# Design review: a minibinder against flagellar protein FlbD

The starting design was a helical minibinder of 85 residues, set against the flagellar protein FlbD from unclassified Eubacteriales through its first two helices and the loop after them. The structures and binding effects described here were all computed rather than measured.

Target sequence: MIELTKLNLEKFYMNSDLIEIIEQMPDTLITMTTGKKYYAIETPDEIIGEIKEYKKELIENTGELYVKKELKKPKNEDANKTKKRKSEE

Starting binder: SNRMMEARLMEAILRLAARRFIRRGYDLDDPDADRAARELLNKVFRRLAGNPYIPPVVKRRVREKLENHPDEYVAEVKRMVRARQ

Folding the sequences together gives this model.
């Protein structure tokens, strides 16, 4: 569950696994897989960030941390670096 | 009431600032932690100030509190960050 905020500033909790679409119009509109729609004050980036942190917590709680310092060298595996190399050659 | 909405707005600002503090990787022991928290409070307030469901008097009162008592709300952000760790 992730915590979100209604336009009237009341809090609510949402099952993020059921989110289908997140749009900014100009408030954030969340469409669930059921077709139900909810407005939130959080931006799409903030909602995505909460979802990422929730999934990260699930991984840490189910075992050892899968991310070690040596495994966190993403600069060598960055997809954007691969694209830049192609465009220059 | 305006008092209820004022409390909700301040709480939302504190919560969103605390979340952003964590996501940006700031440490509570960072020498810039207080300045970072203050900047986040102001940034979140400016974004929420565009919300038409909030009365202008409520926005003004919250802005005045953040301007006149910044250390109190910075401390509250830091308490929220600790509670989430």
């Amino acid at each position: 569950m992730i915590e979100l905020t209604k336009l009237n500033l009341e809090k609510f909790y949402m099952n993020s696994d059921l989110i289908e679409i997140i749009e900014q119009m100009p408030d954030t509109l969340i469409t669930m897989t059921t077709g139900k729609k909810y407005y939130a004050i959080e931006t799409p980036d903030e909602i995505i960030g909460e979802i990422k942190e929730y999934k990260k917590e699930l991984i840490e709680n189910t075992g050892e941390l899968y991310v070690k310092k040596e495994l966190k060298k993403p600069k060598n595996e960055d997809a954007n670096k691969t694209k830049k190399r192609k465009s220059e050659e | 009431s305006n008092r209820m909405m004022e409390a909700r707005l301040m709480e939302a600002i504190l919560r969103l600032a605390a979340r952003r503090f964590i996501r940006r990787g700031y440490d509570l022991d960072d020498p810039d932690a207080d300045r970072a928290a203050r900047e986040l409070l102001n940034k979140v307030f400016r974004r929420l100030a565009g919300n038409p469901y909030i009365p202008p008097v409520v926005k003004r009162r919250v802005r005045e509190k953040l301007e006149n008592h910044p250390d109190e709300y910075v401390a509250e952000v830091k308490r929220m960050v600790r509670a989430r760790q």

Binder residues M5, R8, L9 and I54 gathered around target L9, while binder N51 and Y53 met target L7. Binder L48 rested on target I41. Binder arginines R15, R19, R20 and R47 formed salt bridges across an acidic surface made of target E3, E42, E46 and E50.

Each variant edited the baseline, meaning the best binder up to that point, and was compared with it.

## 1. R15M+R19K

In helix 1, binder R15 paired with target E3 and E42, hydrogen-bonded to target T5 and lay against target K11. Binder R19 bridged to target E3, E42 and E50. Replacing both was predicted to weaken binding. M15 had no lasting contact, and K19 kept only the bridge to target E50. The thinner charge pairing may explain the loss, though neither edit was isolated.

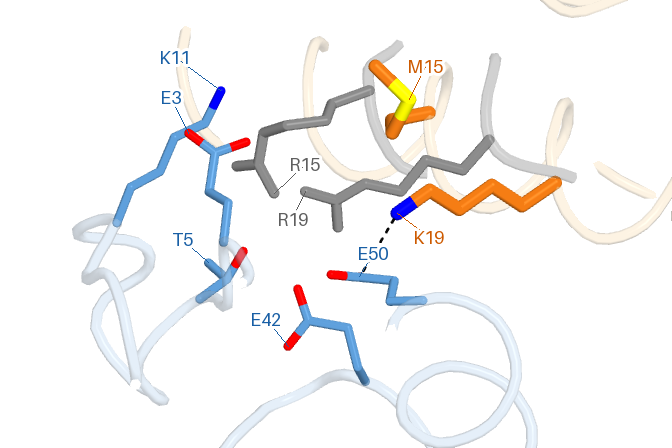
R15M+R19K near target E3, T5, K11, E42 and E50, with old side chains in gray, new ones in orange and target residues in blue. Throughout, dashed lines are the polar contacts of just the one model drawn; a bond that most other predictions lack is treated as absent in the text.

## 2. R8V+Y53K+I54L

Binder R8 touched target L9 and paired with target E10, while loop residues Y53 and I54 covered target L7 and L9, respectively. Predicted affinity decreased sharply. The variant could not be placed reliably, so its contacts were unknown. Disturbing several parts of the cover over the two target leucines was a plausible cause.

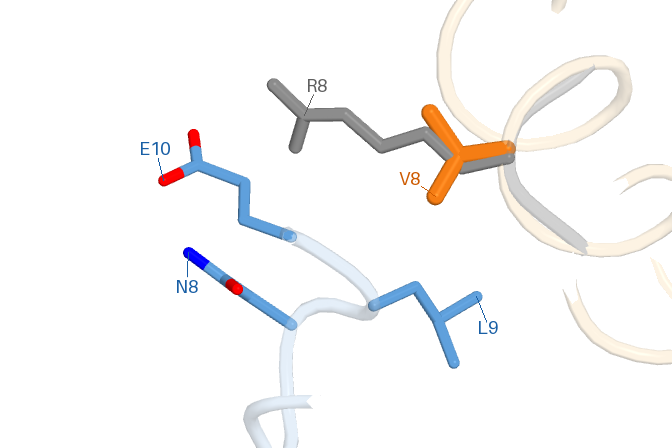
R8V near target N8, L9 and E10, with the variant overlaid on the earlier pose.

## 3. R46D

Binder R46, in helix 2, had no regular partner on the target. Reversing its charge was predicted to be harmless but brought no gain, and the starting design remained the baseline. D46 also made no lasting contact, which probably explained the tolerance.

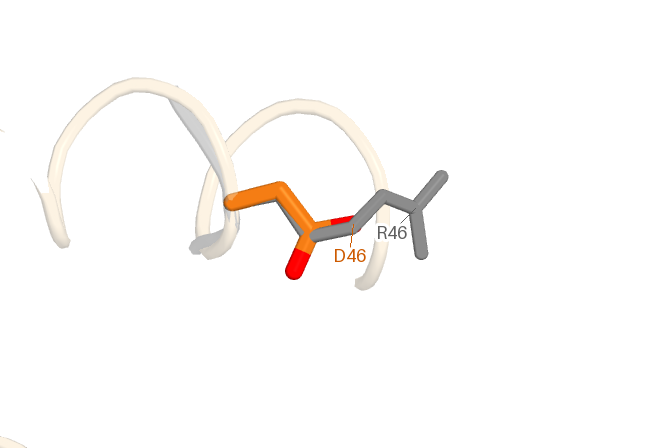
R46D, with no target residue near enough to draw.

## 4. E11D+K59I

Binder E11, in helix 1, only grazed target K11, and binder K59, in helix 3, had no stable contact. The pair was predicted to be helpful and became the baseline. D11 still just brushed target K11, I59 found no partner, and binder R15 lost its bridge to target E42. These contacts did not explain the gain.

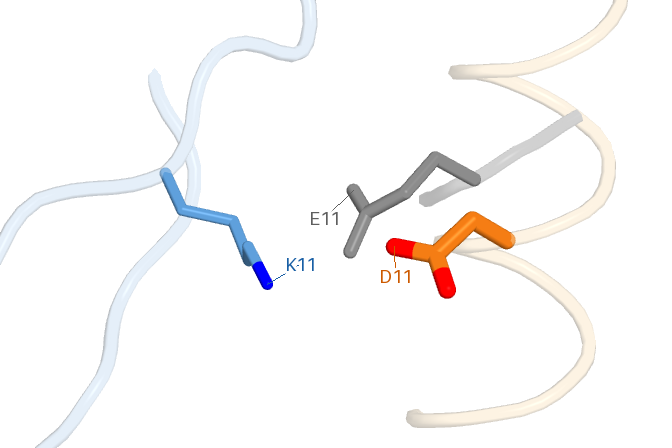
E11D beside target K11.

## 5. R19K+I22W+R47Q

Binder R19 paired with target E3, E42 and E50, and binder I22 skimmed target K83. In helix 2, R47 hydrogen-bonded to the backbone of target I41, lay on target T43 and bridged to target E46. The combination was predicted to be harmful.

In a shifted pose, K19 kept the bridges to target E42 and E50 and reached the backbone of target E3. W22 grazed target E53, and Q47 hardly met target I41. Losing the contacts of the long, charged R47 seemed the likeliest cause, although the other edits may have contributed.

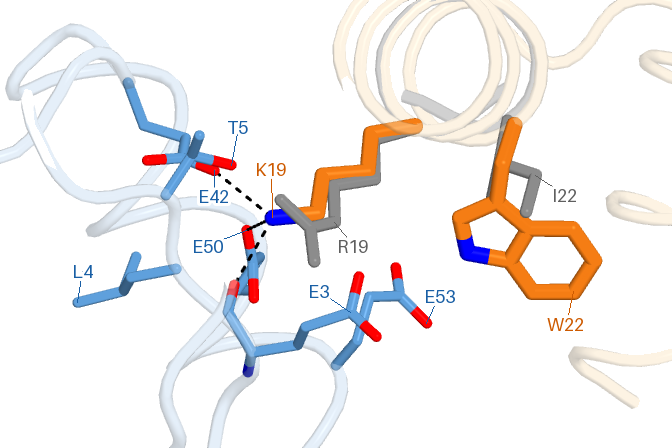
R19K+I22W near target E3, L4, T5, E42, E50 and E53, with the old binder overlaid on the new pose.

## 6. L16E+R47M

Binder L16, in helix 1, lay against target E42, and binder R47 engaged target I41, T43 and E46. These edits were predicted to weaken binding greatly, and no dependable pose emerged. Placing a carboxylate beside target E42 while removing a positive partner of target E46 probably suited the acidic surface poorly.

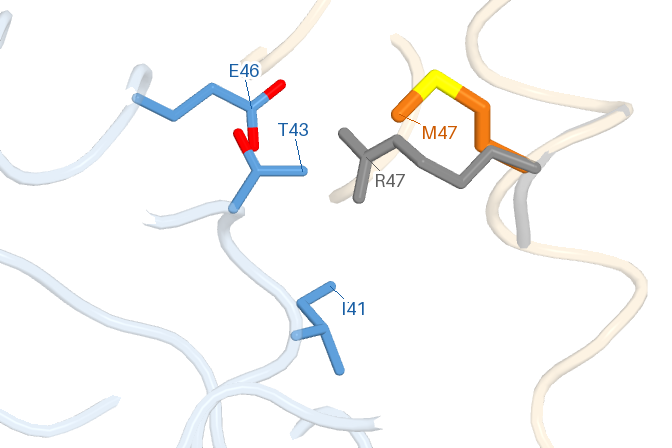
R47M near target I41, T43 and E46, with the variant overlaid on the earlier pose.

## 7. R15T

Binder R15 still bridged to target E3 and hydrogen-bonded to target T5, while pressing against the like-charged target K11. With threonine there, predicted affinity increased, and the edit was carried forward.

The pose shifted, leaving T15 in only light contact with target K11. Binder D11 now formed a salt bridge with that lysine, while binder L16 came off target E42. Trading repulsion for attraction at the lysine apparently outweighed the polar contacts that the arginine had supplied.

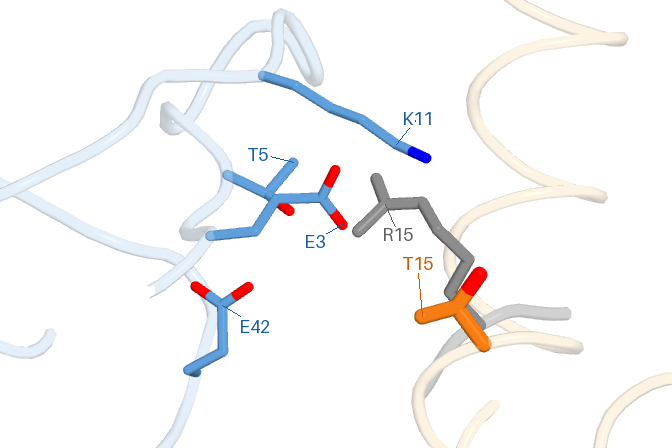
R15T among target E3, T5, K11 and E42.

## 8. R20S+D29N+L48Q

Binder R20, in helix 1, paired with target E46. Binder D29, in a loop, had no regular contact, and L48, in helix 2, rested on target I41. Together the edits were predicted to strengthen binding, and all three entered the baseline.

The pose moved again. S20 and N29 had no lasting partners, Q48 stayed on target I41, and binder L16 settled against target I41 and E42. Binder R47 lost its backbone hydrogen bond, and binder R8 lost its packing against target E10 but kept the salt bridge. Better seating of L16 may have driven the gain, which could not be assigned to any one edit.

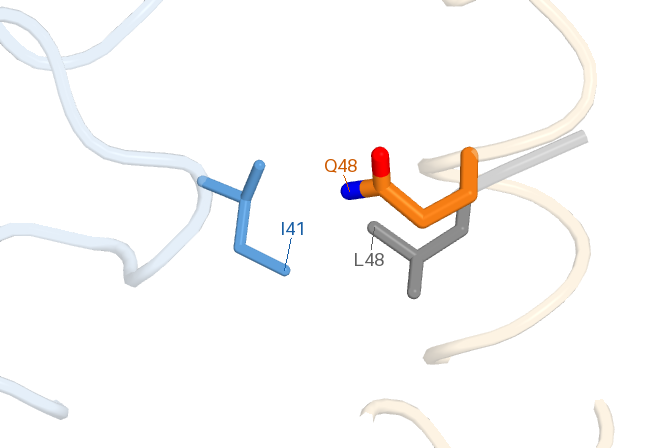
L48Q beside target I41.

## 9. R8K

Binder R8 lay along target L9 and paired with target E10. Predicted affinity was about the same with lysine, and the baseline was kept. K8 preserved the packing but not the salt bridge, suggesting that this bridge contributed little.

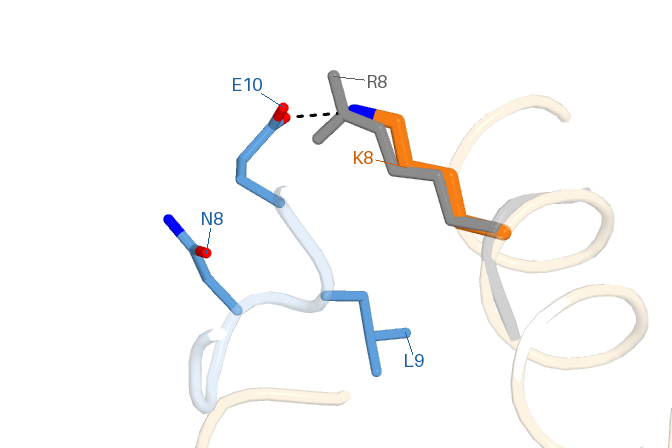
R8K near target N8, L9 and E10.

## 10. L9Y

Binder L9, in helix 1, sat against the target's own L9. Tyrosine was predicted to be harmful. Y9 touched the same leucine, and binder R19 even gained a bridge to target E42, so the contacts gave no clear reason. A bulky ring with a polar tip may have fitted the nonpolar cluster less well.

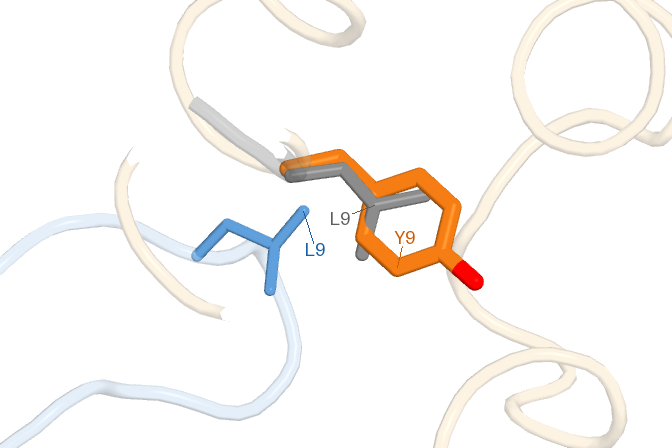
Binder edit L9Y beside target L9.

## 11. E64R

Binder E64, in helix 3, made no sustained contact with FlbD. The switch to a positive charge left predicted affinity essentially unchanged and was not adopted. R64 found no partner either, so extra positive charge here seemed to offer nothing.

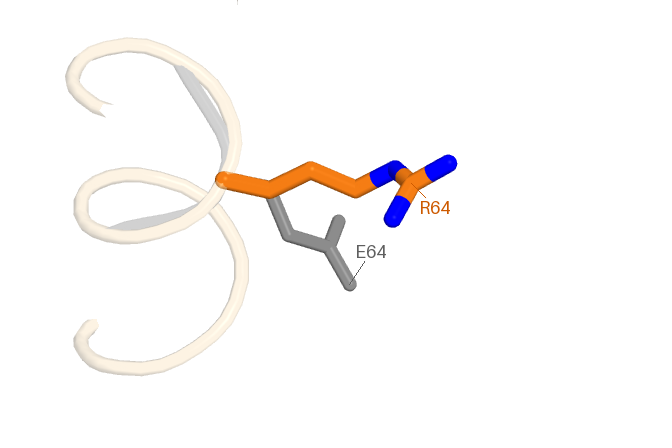
E64R, with the old binder overlaid on the new pose and no target residue in range.

## 12. K65E

The neighboring binder residue, K65, likewise had no stable target contact. This opposite charge reversal was predicted to be harmless, and the baseline stood. E65 remained out of contact, consistent with this part of helix 3 mattering little to the interface.

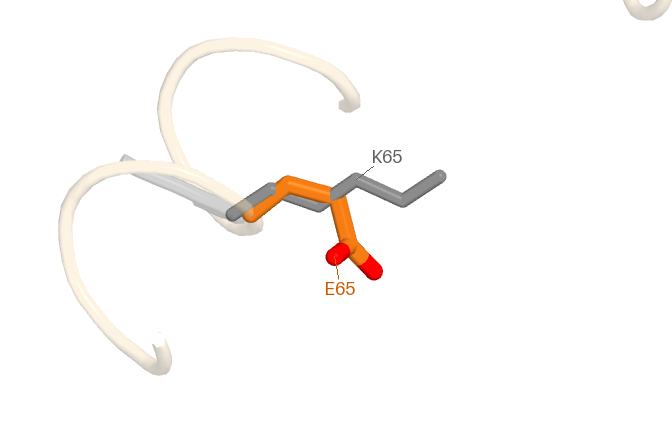
K65E, with no target residue close enough to show.

## 13. R3A+Y73L

Neither binder R3, in helix 1, nor Y73, in helix 4, regularly touched the target. Shortening both was predicted to make little difference to binding, and neither edit was kept. A3 and L73 also lay outside the interface, the likely reason for the neutral result.

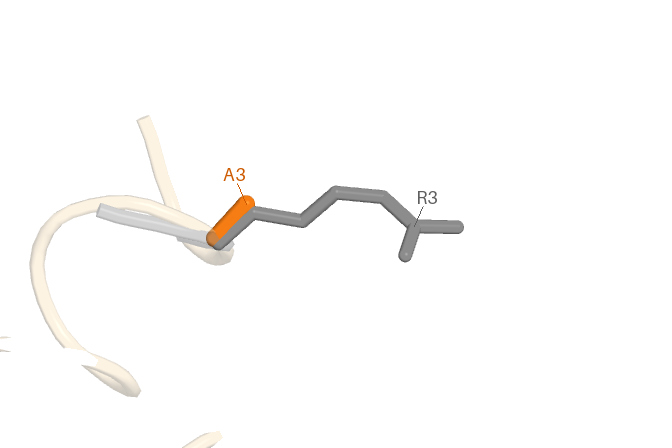
R3A, with no target residue within drawing range.

## 14. R8K+L16M

Binder R8 contacted target L9 and E10, and binder L16 lay across target I41 and E42. Predicted affinity decreased. K8 retained both contacts this time, whereas M16 touched only target I41. Because R8K alone had been neutral, the result pointed to L16M, at least alongside K8. Flexible methionine may have filled the site less snugly than branched leucine.

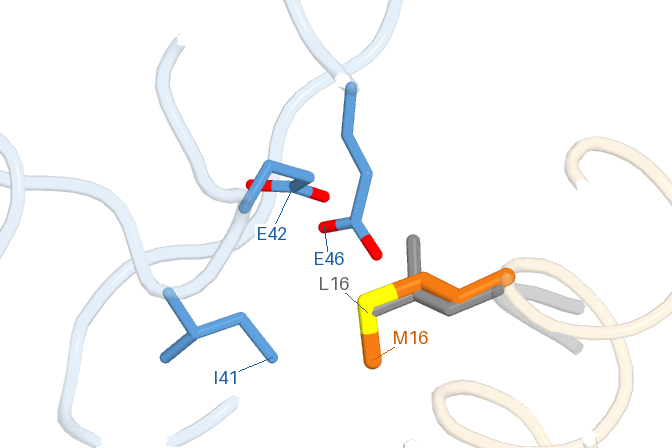
L16M near target I41, E42 and E46.

## 15. A12T+N68D+K78R

Binder A12, in helix 1, lightly touched target I41, while N68 in helix 3 and K78 in helix 4 had no regular partners. The variant was predicted to weaken binding.

T12 hydrogen-bonded to target K11, but the salt bridges from binder D11 to that lysine and from binder R8 to target E10 disappeared. D68 and R78 stayed out of contact. Threonine may have disturbed the local fit, although its effect was not isolated.

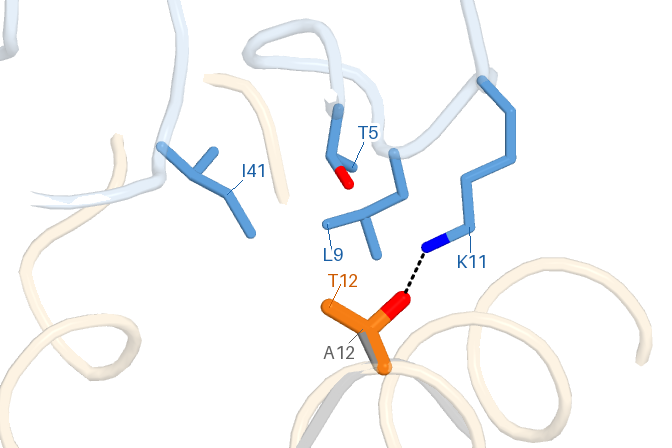
A12T near target T5, L9, K11 and I41, with the old binder overlaid on the new pose.

## 16. R8K+L9M+A12M

Binder R8 and L9 both met target L9, with R8 also bridging to target E10, and binder A12 grazed target I41. This set was predicted to be harmful. K8 and M9 preserved the old contacts. M12 packed against target I41, which binder L16 no longer did. The larger residue at position 12 may have displaced L16, though a cost from L9M could not be excluded.

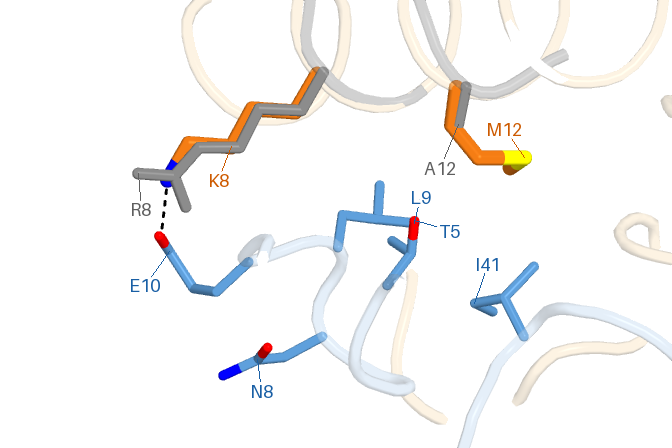
R8K+A12M near target T5, N8, L9, E10 and I41.

## 17. R8K+L16M+K43E

Binder R8 engaged target L9 and E10, binder L16 covered target I41 and E42, and K43, in helix 2, had no lasting contact. A large decrease in predicted affinity followed. K8 kept only its packing, M16 met both of leucine's partners, and E43 had none.

The loss exceeded that of variant 14, which differed only in lacking K43E. Direct contacts did not account for this, but longer-range repulsion from the target's glutamates was a possible cause.

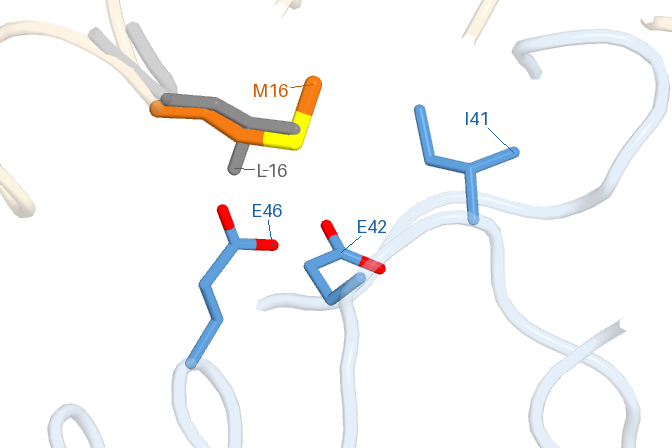
L16M beside target I41, E42 and E46.

## 18. L16H+Y53W+R84A

Binder L16 rested on target I41 and E42, and binder Y53 on target L7, while R84, in helix 4, had no stable partner. The edits were predicted to be very harmful, and the pose was too uncertain to read contacts from. A more polar histidine and a bulkier tryptophan may have upset two packing sites at once, but their effects could not be separated.

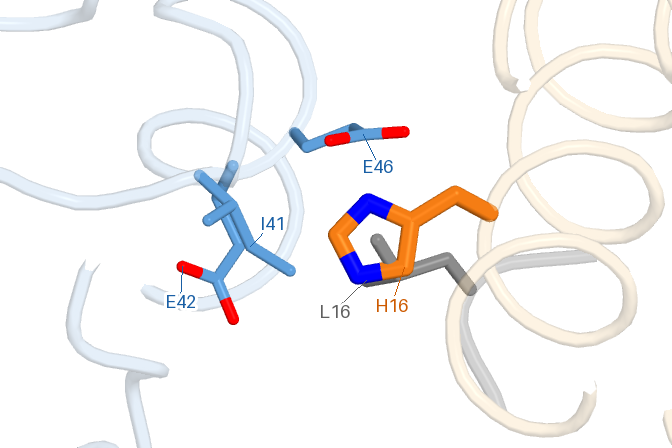
L16H near target I41, E42 and E46.

## 19. A12I

Binder A12 made only glancing contact with target I41. Isoleucine was predicted to weaken binding and was not retained. I12 packed against target I41, while binder L16 left that residue and gained contact with target E46. Binder R8 and R19 lost their bridges to target E10 and E3, respectively. This single edit supported the inference from variants 15 and 16 that added bulk at position 12 disrupted neighboring contacts.

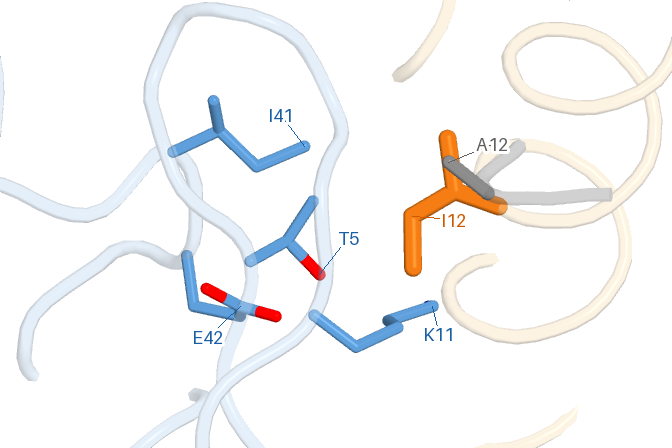
A12I among target T5, K11, I41 and E42.

## The final design and what FlbD wants from a binder

The best design was variant 8, which carried E11D+R15T+R20S+D29N+L48Q+K59I. Its predicted binding was far stronger than that of the start, and its interface was modelled with confidence.

Final binder: SNRMMEARLMDAILTLAARSFIRRGYDLNDPDADRAARELLNKVFRRQAGNPYIPPVVIRRVREKLENHPDEYVAEVKRMVRARQ

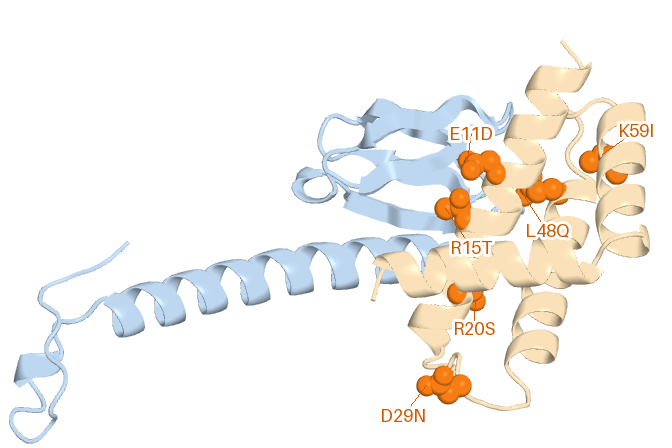
The final complex, with the target in pale blue, the binder in pale orange and side chains that differ from the start as orange spheres.

The predictions favored close packing around the target's two leucines. Binder M5, L9, I54 and the long side chain of R8 surrounded target L9, and lysine served about equally well at position 8. Binder Y53 covered target L7, whose backbone took a hydrogen bond from binder N51. At target I41, the preferred binder arrangement was leucine at 16 beside a small alanine at 12, with Q48 also in contact.

The favored charges matched their local partners: binder R19 with target E3 and E50, binder R47 with target E46, and binder D11 with target K11. Near that lysine, a small neutral threonine at binder position 15 was preferred to arginine, despite making fewer contacts.

The predictions argued against tyrosine at binder position 9, larger residues at 12 and the tested replacements for L16. Variants that altered binder R19, R47, Y53 or I54, or made position 43 acidic, also fared worse, though always alongside other edits. Charge reversals at binder positions 46, 64 and 65, outside the interface, were predicted to be harmless.